A tryptophan and a few aliphatic side chains lie among acids and arginines at this site on a DUF1876 domain-containing protein from Nocardioides, where a helical face meets neighboring strands. A binder has to cover nonpolar surface while accommodating the charges around it. Every structure and binding effect described here comes from a prediction model, with no laboratory test behind it.

Target sequence: MKDKTWNVTIAIHEDGDDTHVDAVLELDNKLEVRGRGMSRRNPRDDSEPLIGDELAAARALSDLAHQLLSRAAWDIEAKTHVPAKSLAL

Starting design, an 81-residue minibinder: SAVRRVVRRLRRVARGFSREAQEKLEEILETILREHPGASLDEFRELFVNFFLSAEFEDQEDKRALNEALRRVFREALAAQ

Predicted complex (target, then binder):
Amino acid sequence: MKDKTWNVTIAIHEDGDDTHVDAVLELDNKLEVRGRGMSRRNPRDDSEPLIGDELAAARALSDLAHQLLSRAAWDIEAKTHVPAKSLAL
Amino acid sequence: SAVRRVVRRLRRVARGFSREAQEKLEEILETILREHPGASLDEFRELFVNFFLSAEFEDQEDKRALNEALRRVFREALAAQ
Repeated sequence: MKDKTWNVTIAIHEDGDDTHVDAVLELDNKLEVRGRGMSRRNPRDDSEPLIGDELAAARALSDLAHQLLSRAAWDIEAKTHVPAKSLAL
Repeated sequence: SAVRRVVRRLRRVARGFSREAQEKLEEILETILREHPGASLDEFRELFVNFFLSAEFEDQEDKRALNEALRRVFREALAAQ
């Protein structure tokens, strides 16, 4: 059994009222899995406590998890030739 | 060839999807066919998965639905070998 470490880089890009985040998982063989998230501050609703970075990052990480599950399903089906139905979040 | 049959089925399936989905698929197919013209079905699939999962879609629901449909095409093609 081997231990492995993966690194996820969370890159946050703020532009006015918009926040865009890329969550990039780098695999051992230079392949990447990437999730994306965004948030937008509503300028008409000053009472909303907008935590744009946290929200966009959470969305990017959720998307990353879905992309990783999709890759796993493709890899499983290449070996089994049957649907990998139990892979869902 | 098995690759050519899969390409035809991928294009046929994609016609039920958005313009974005069709454009993304065609870009991927043309890139792989140009750069790897002798790829086996297994090699073609591996390249396809890498390009498709990395592709950025504006409509994520389209990408998810297309993902399911495209996986079915490859499952059936691999099972027929």

The binder presents helices 3 and 4 and the loop between them. Each trial changes the running best, initially the starting design.

## Trial 1

Problem: What does F48Y, adding a hydroxyl to a ring in binder helix 3, do?

Solution: It is computed to be unfavorable. F48 packs against target W74, but the tyrosine variant has no reliable placement on the target. The hydroxyl may be hard to accommodate, though no contacts are available to confirm this.

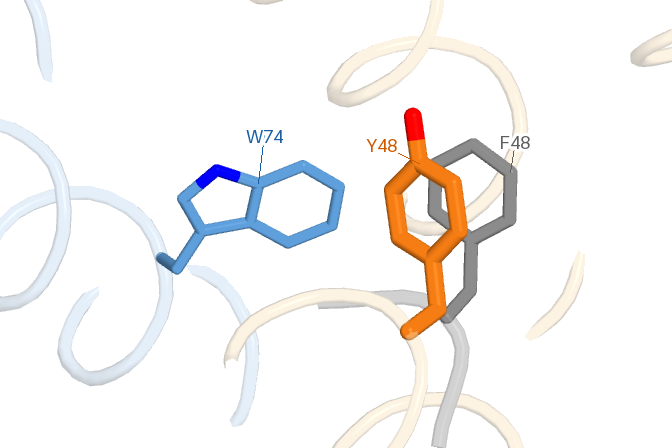
F48Y near target W74, with the old side chain gray, the new one orange and target residues blue. The close-ups each come from a single predicted structure, whose polar contacts are dashed; the description keeps to bonds found in a majority of the models.

## Trial 2

Problem: How does the binder fare with V49N/F74I, in helices 3 and 4?

Solution: It is far less likely to bind, by the model. Both original side chains rest on target W74, and the variant cannot be positioned with confidence. Adding an amide and removing a ring plausibly spoils the tryptophan's nonpolar cover, but neither change is tested alone.

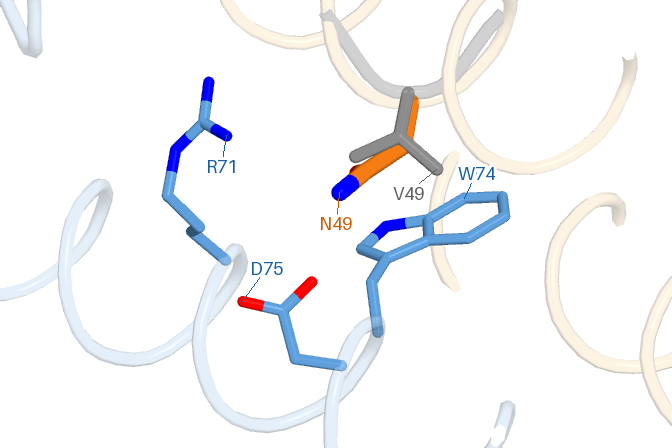
V49N, laid onto the earlier design's pose, with target R71, W74 and D75.

## Trial 3

Problem: What follows from E56P/K63R, in the binder's loop and helix 4?

Solution: The pair is computed to be favorable and joins the running best. P56 gives up a salt bridge to target R36. However, where K63 only grazes target Q67, R63 packs against it, hydrogen-bonds to it and forms a salt bridge with target D63. Binder E46 also pairs with target R71. Arginine's broad guanidinium may suit these adjacent polar partners, although proline could share the credit.

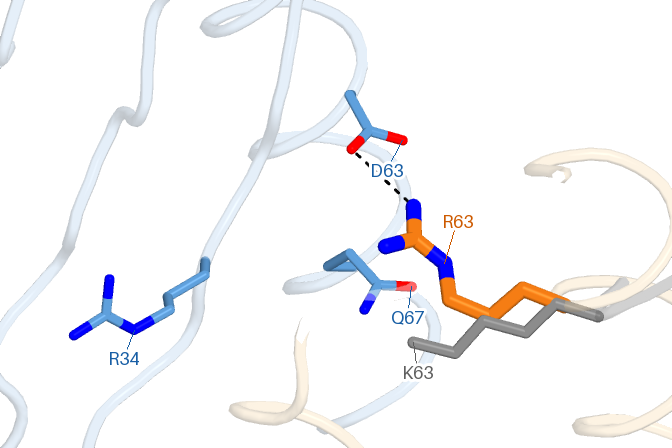
K63R with target R34, D63 and Q67.

## Trial 4

Problem: What happens when N67V puts a nonpolar side chain into binder helix 4?

Solution: By the model, the variant is less likely to bind. N67 hydrogen-bonds to target S70 and W74, whereas valine only packs on W74. Although other contacts also shift, this suggests that the tryptophan benefits from a polar partner here.

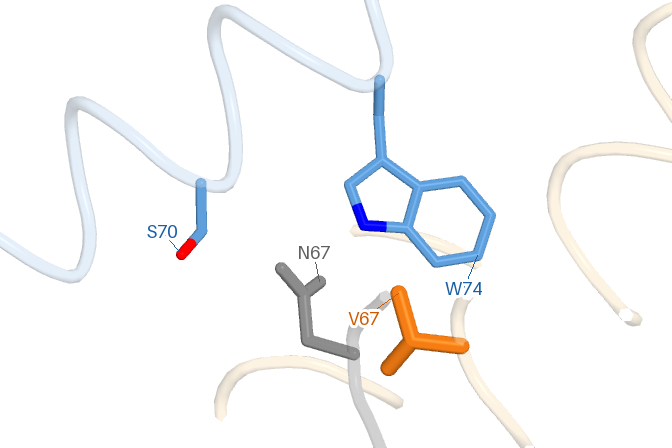
N67V with target S70 and W74.

## Trial 5

Problem: What is the effect of removing a charge from binder helix 3 with E46N?

Solution: The computed effect is unfavorable. E46 forms a salt bridge with target R71 while lying near the like-charged target D75. The shorter, neutral asparagine makes no lasting contact, so the lost attraction apparently outweighs any relief from repulsion.

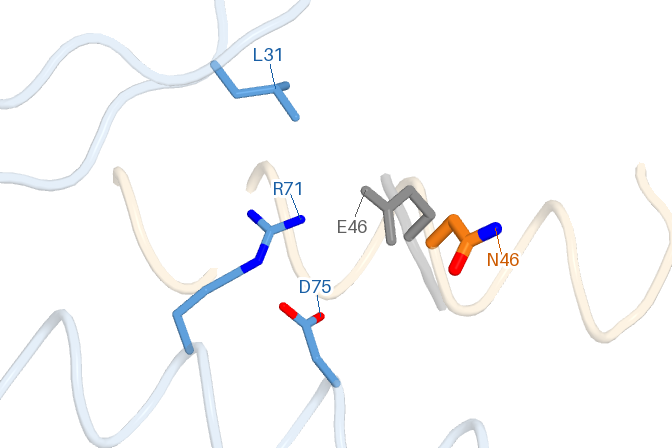
E46N with target L31, R71 and D75.

## Trial 6

Problem: How does R63V, a short branched replacement in binder helix 4, compare?

Solution: The model makes it less likely to bind. Valine keeps none of the arginine's contacts with target D63 and Q67, presumably because it lacks the reach, charge and hydrogen-bond donors.

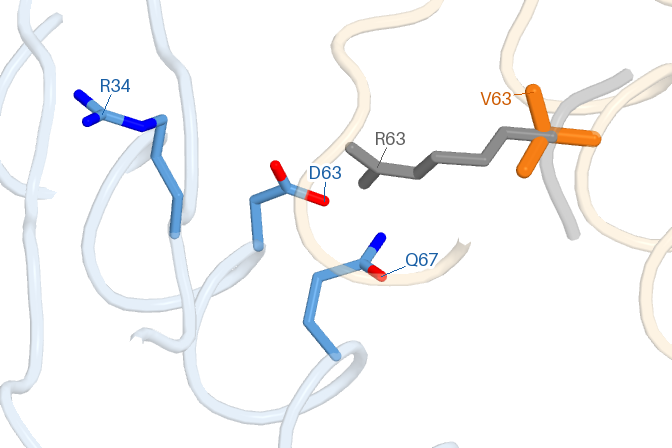
R63V with target R34, D63 and Q67.

## Trial 7

Problem: What comes of shortening an amide in binder helix 4 with Q60N?

Solution: The change is computed to be about neutral and is not kept. Q60 only brushes target D63, while N60 packs on it and hydrogen-bonds to both it and the backbone of target R36. These bonds may merely replace bonds to water.

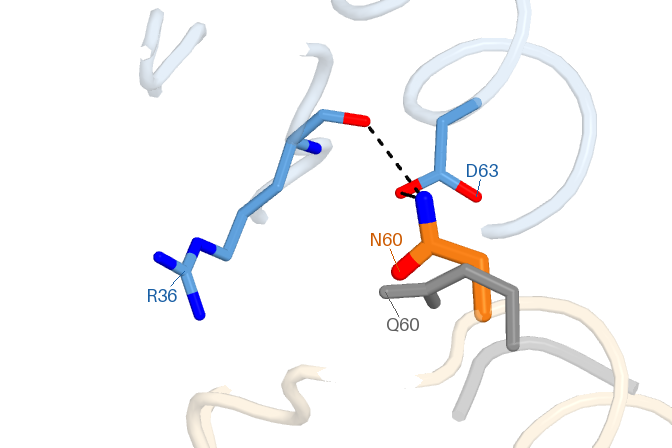
Q60N with target R36 and D63.

## Trial 8

Problem: What does L53F, placing an aromatic ring in binder helix 3, do?

Solution: The design is far more likely to bind, by the model, and becomes the running best. L53 packs on target S70 and R71; F53 extends this to V33, Q67 and W74, and its backbone hydrogen-bonds to that of target R34. Binder S54, P56 and Q60 also gain contacts along that strand, while binder E46 loses its salt bridge. The ring seems to fill the space between the target's helix and strand, seating the binder against both.

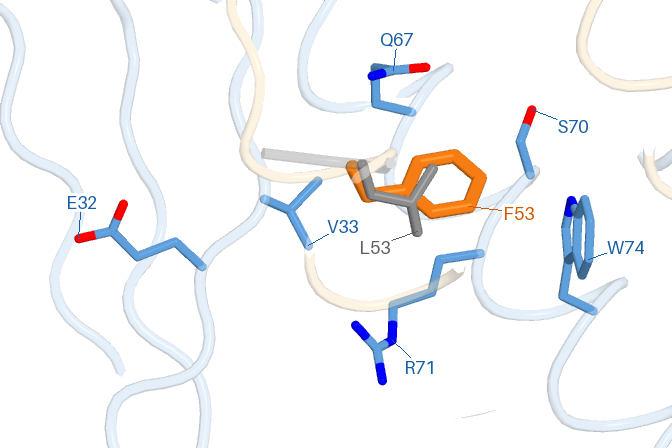
L53F with target E32, V33, Q67, S70, R71 and W74.

## Trial 9

Problem: How do the charge changes N50R/R71E, in binder helices 3 and 4, play out?

Solution: Together they are computed to be unfavorable. R50 still touches target L31 but loses the asparagine's hydrogen bond to target R71. Binder E71 stays on target W74, yet trades a salt bridge with target E77 for like-charge proximity and drops a hydrogen bond to the target's A84 backbone. Binder R63 and R64 also lose salt bridges to target D63. Charge mismatch is a plausible cause, but either change could be responsible.

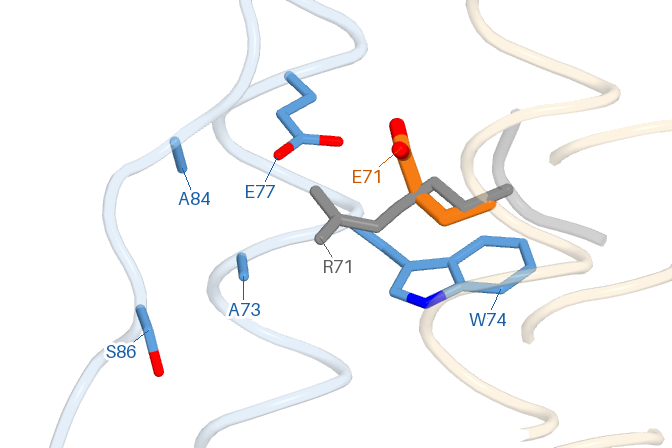
R71E with target A73, W74, E77, A84 and S86.

## Trial 10

Problem: What results when Q60I replaces an amide in binder helix 4 with hydrocarbon?

Solution: This is computed to be favorable, and I60 enters the running best. The glutamine's hydrogen bond to the target's R36 backbone disappears, but isoleucine packs against both R36 and D63 of the target. Binder N67 also regains its hydrogen bond to target S70. Charged residues have nonpolar stems, and covering these may be worth more here than polar bonding.

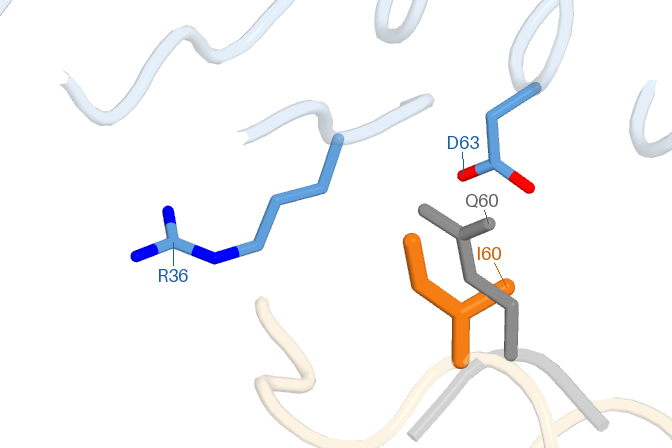
Q60I with target R36 and D63.

## Trial 11

Problem: What does a larger ring in binder helix 3, from F48W, do?

Solution: By the model, the design is about as likely to bind, and F48 stays. W48 packs on target W74 just as phenylalanine does, while binder N67 loses its bond to target S70. The extra bulk finds no new partner.

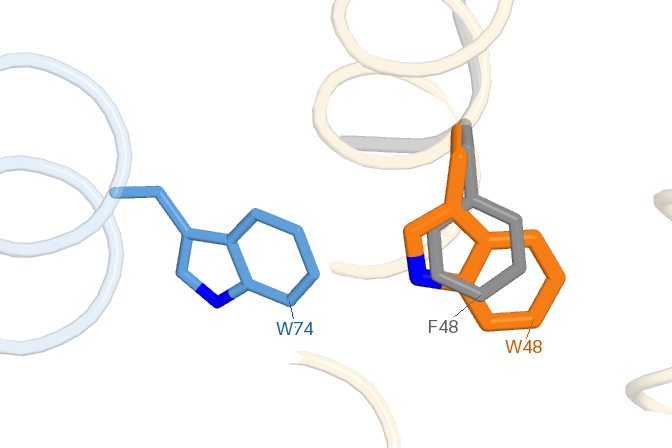
F48W with target W74.

## Trial 12

Problem: How does N50E/I60P, in binder helices 3 and 4, fare?

Solution: It leaves the design less likely to bind, by the model. E50 keeps touching target L31 but loses the hydrogen bond to target R71, forming no salt bridge despite its charge. P60 retains target D63 but loses R36, and binder R63 no longer hydrogen-bonds to target Q67. Proline may also disturb the helix; the two changes cannot be separated.

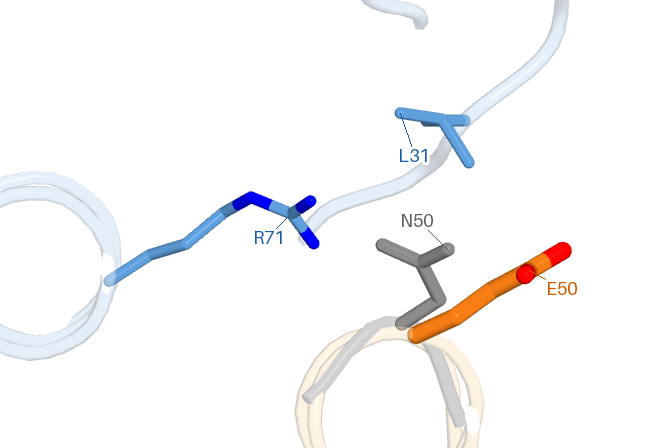
N50E with target L31 and R71.

## Trial 13

Problem: What happens when F48I makes this position in binder helix 3 aliphatic?

Solution: The computed effect is roughly neutral, and the running best stands. I48 has no consistent target contact, but binder L70 now packs on target W74, perhaps compensating. A ring appears dispensable here in this design.

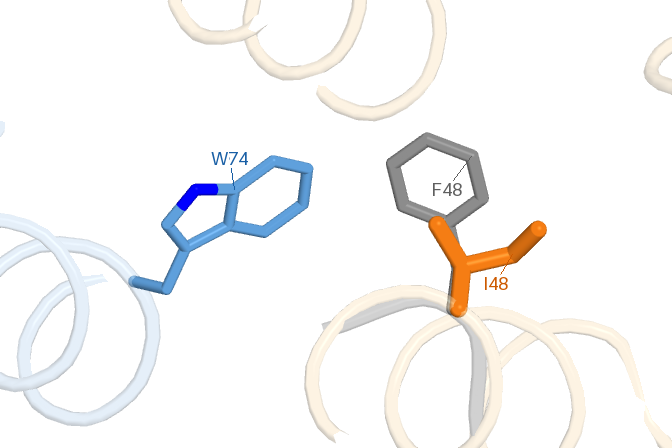
F48I with target W74.

## Trial 14

Problem: What follows when R45F/R71W turns arginines in binder helices 3 and 4 into aromatics?

Solution: The combination is computed to be unfavorable. F45 still packs on target W74 and A78 but loses the hydrogen bond to W74's backbone. W71 packs on target W74, E77 and A78, with a hydrogen bond to E77 replacing the salt bridge. Added packing seemingly fails to repay the lost arginine interactions, though each change's share is unknown.

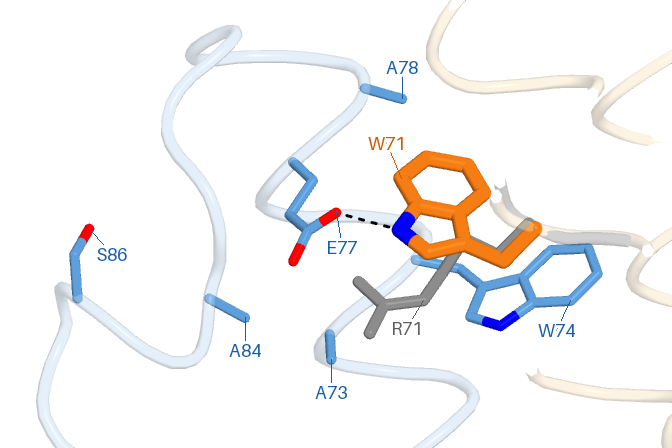
R71W with target A73, W74, E77, A78, A84 and S86.

## Trial 15

Problem: What does adding an acid to the binder's loop with A55E do?

Solution: The variant is less likely to bind, by the model. A55 just skims target R34, and E55 settles on no target partner. Binder N67 loses its bond to target S70, but the contacts do not clearly explain the result.

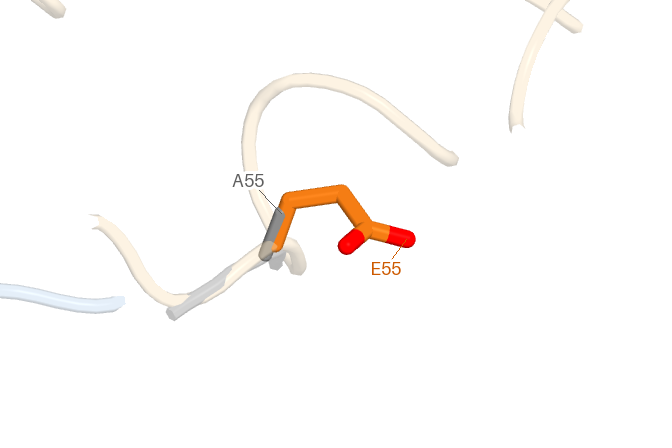
A55E, with no target residue close enough to be drawn.

## Trial 16

Problem: What is the outcome of P56Q/R63Q, putting glutamine in the binder's loop and helix 4?

Solution: The outcome is computed to be unfavorable. Q56 exchanges packing on target R34 for a hydrogen bond to target D22. Q63 loses the salt bridge to target D63 and scarcely reaches target Q67. That echoes R63V, although losing proline may also matter.

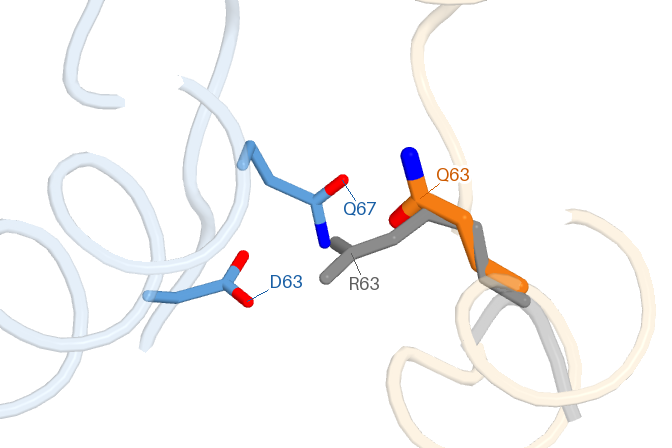
R63Q with target D63 and Q67.

## What this target wants

The best design overall carries L53F/E56P/Q60I/K63R. By the model, it is far more likely to bind than the starting design, and its interface is predicted with confidence.

Final sequence: SAVRRVVRRLRRVARGFSREAQEKLEEILETILREHPGASLDEFRELFVNFFFSAPFEDIEDRRALNEALRRVFREALAAQ

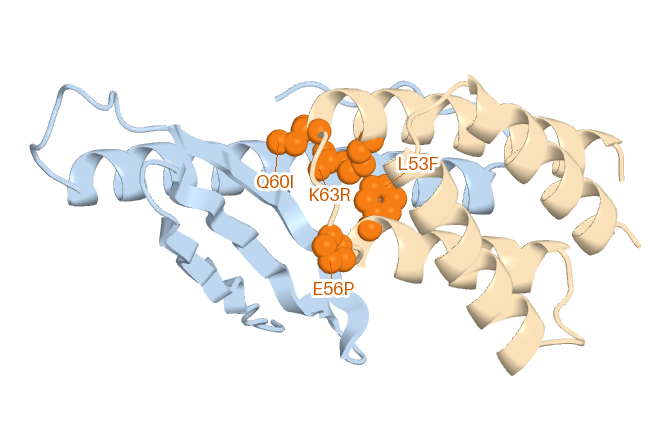
The whole final complex, with the target pale blue, the binder pale orange and side chains that differ from the start as orange spheres.

The predictions favor nonpolar cover for target W74, supplied by binder F48, V49, F53 and F74. Phenylalanine at binder position 53 gives the largest gain, spanning target Q67, S70, R71 and W74 while its backbone pairs with target R34. Binder position 48 tolerates tryptophan or isoleucine, though tyrosine is unfavorable in the starting design. At binder position 60, isoleucine against target R36 and D63 is preferred to an amide.

Around this packing, the predictions favor well-matched polar groups: binder R63 for target D63 and Q67, and binder N67 for target S70 and W74. Paired changes give weaker support to binder R71 facing target E77, binder N50 facing target R71, binder R45 at the target's W74 backbone and binder P56 against target R34.

The model argues against valine at binder positions 63 or 67, glutamate at binder position 55, and changes that together strip nonpolar cover from target W74 or bring like charges face to face.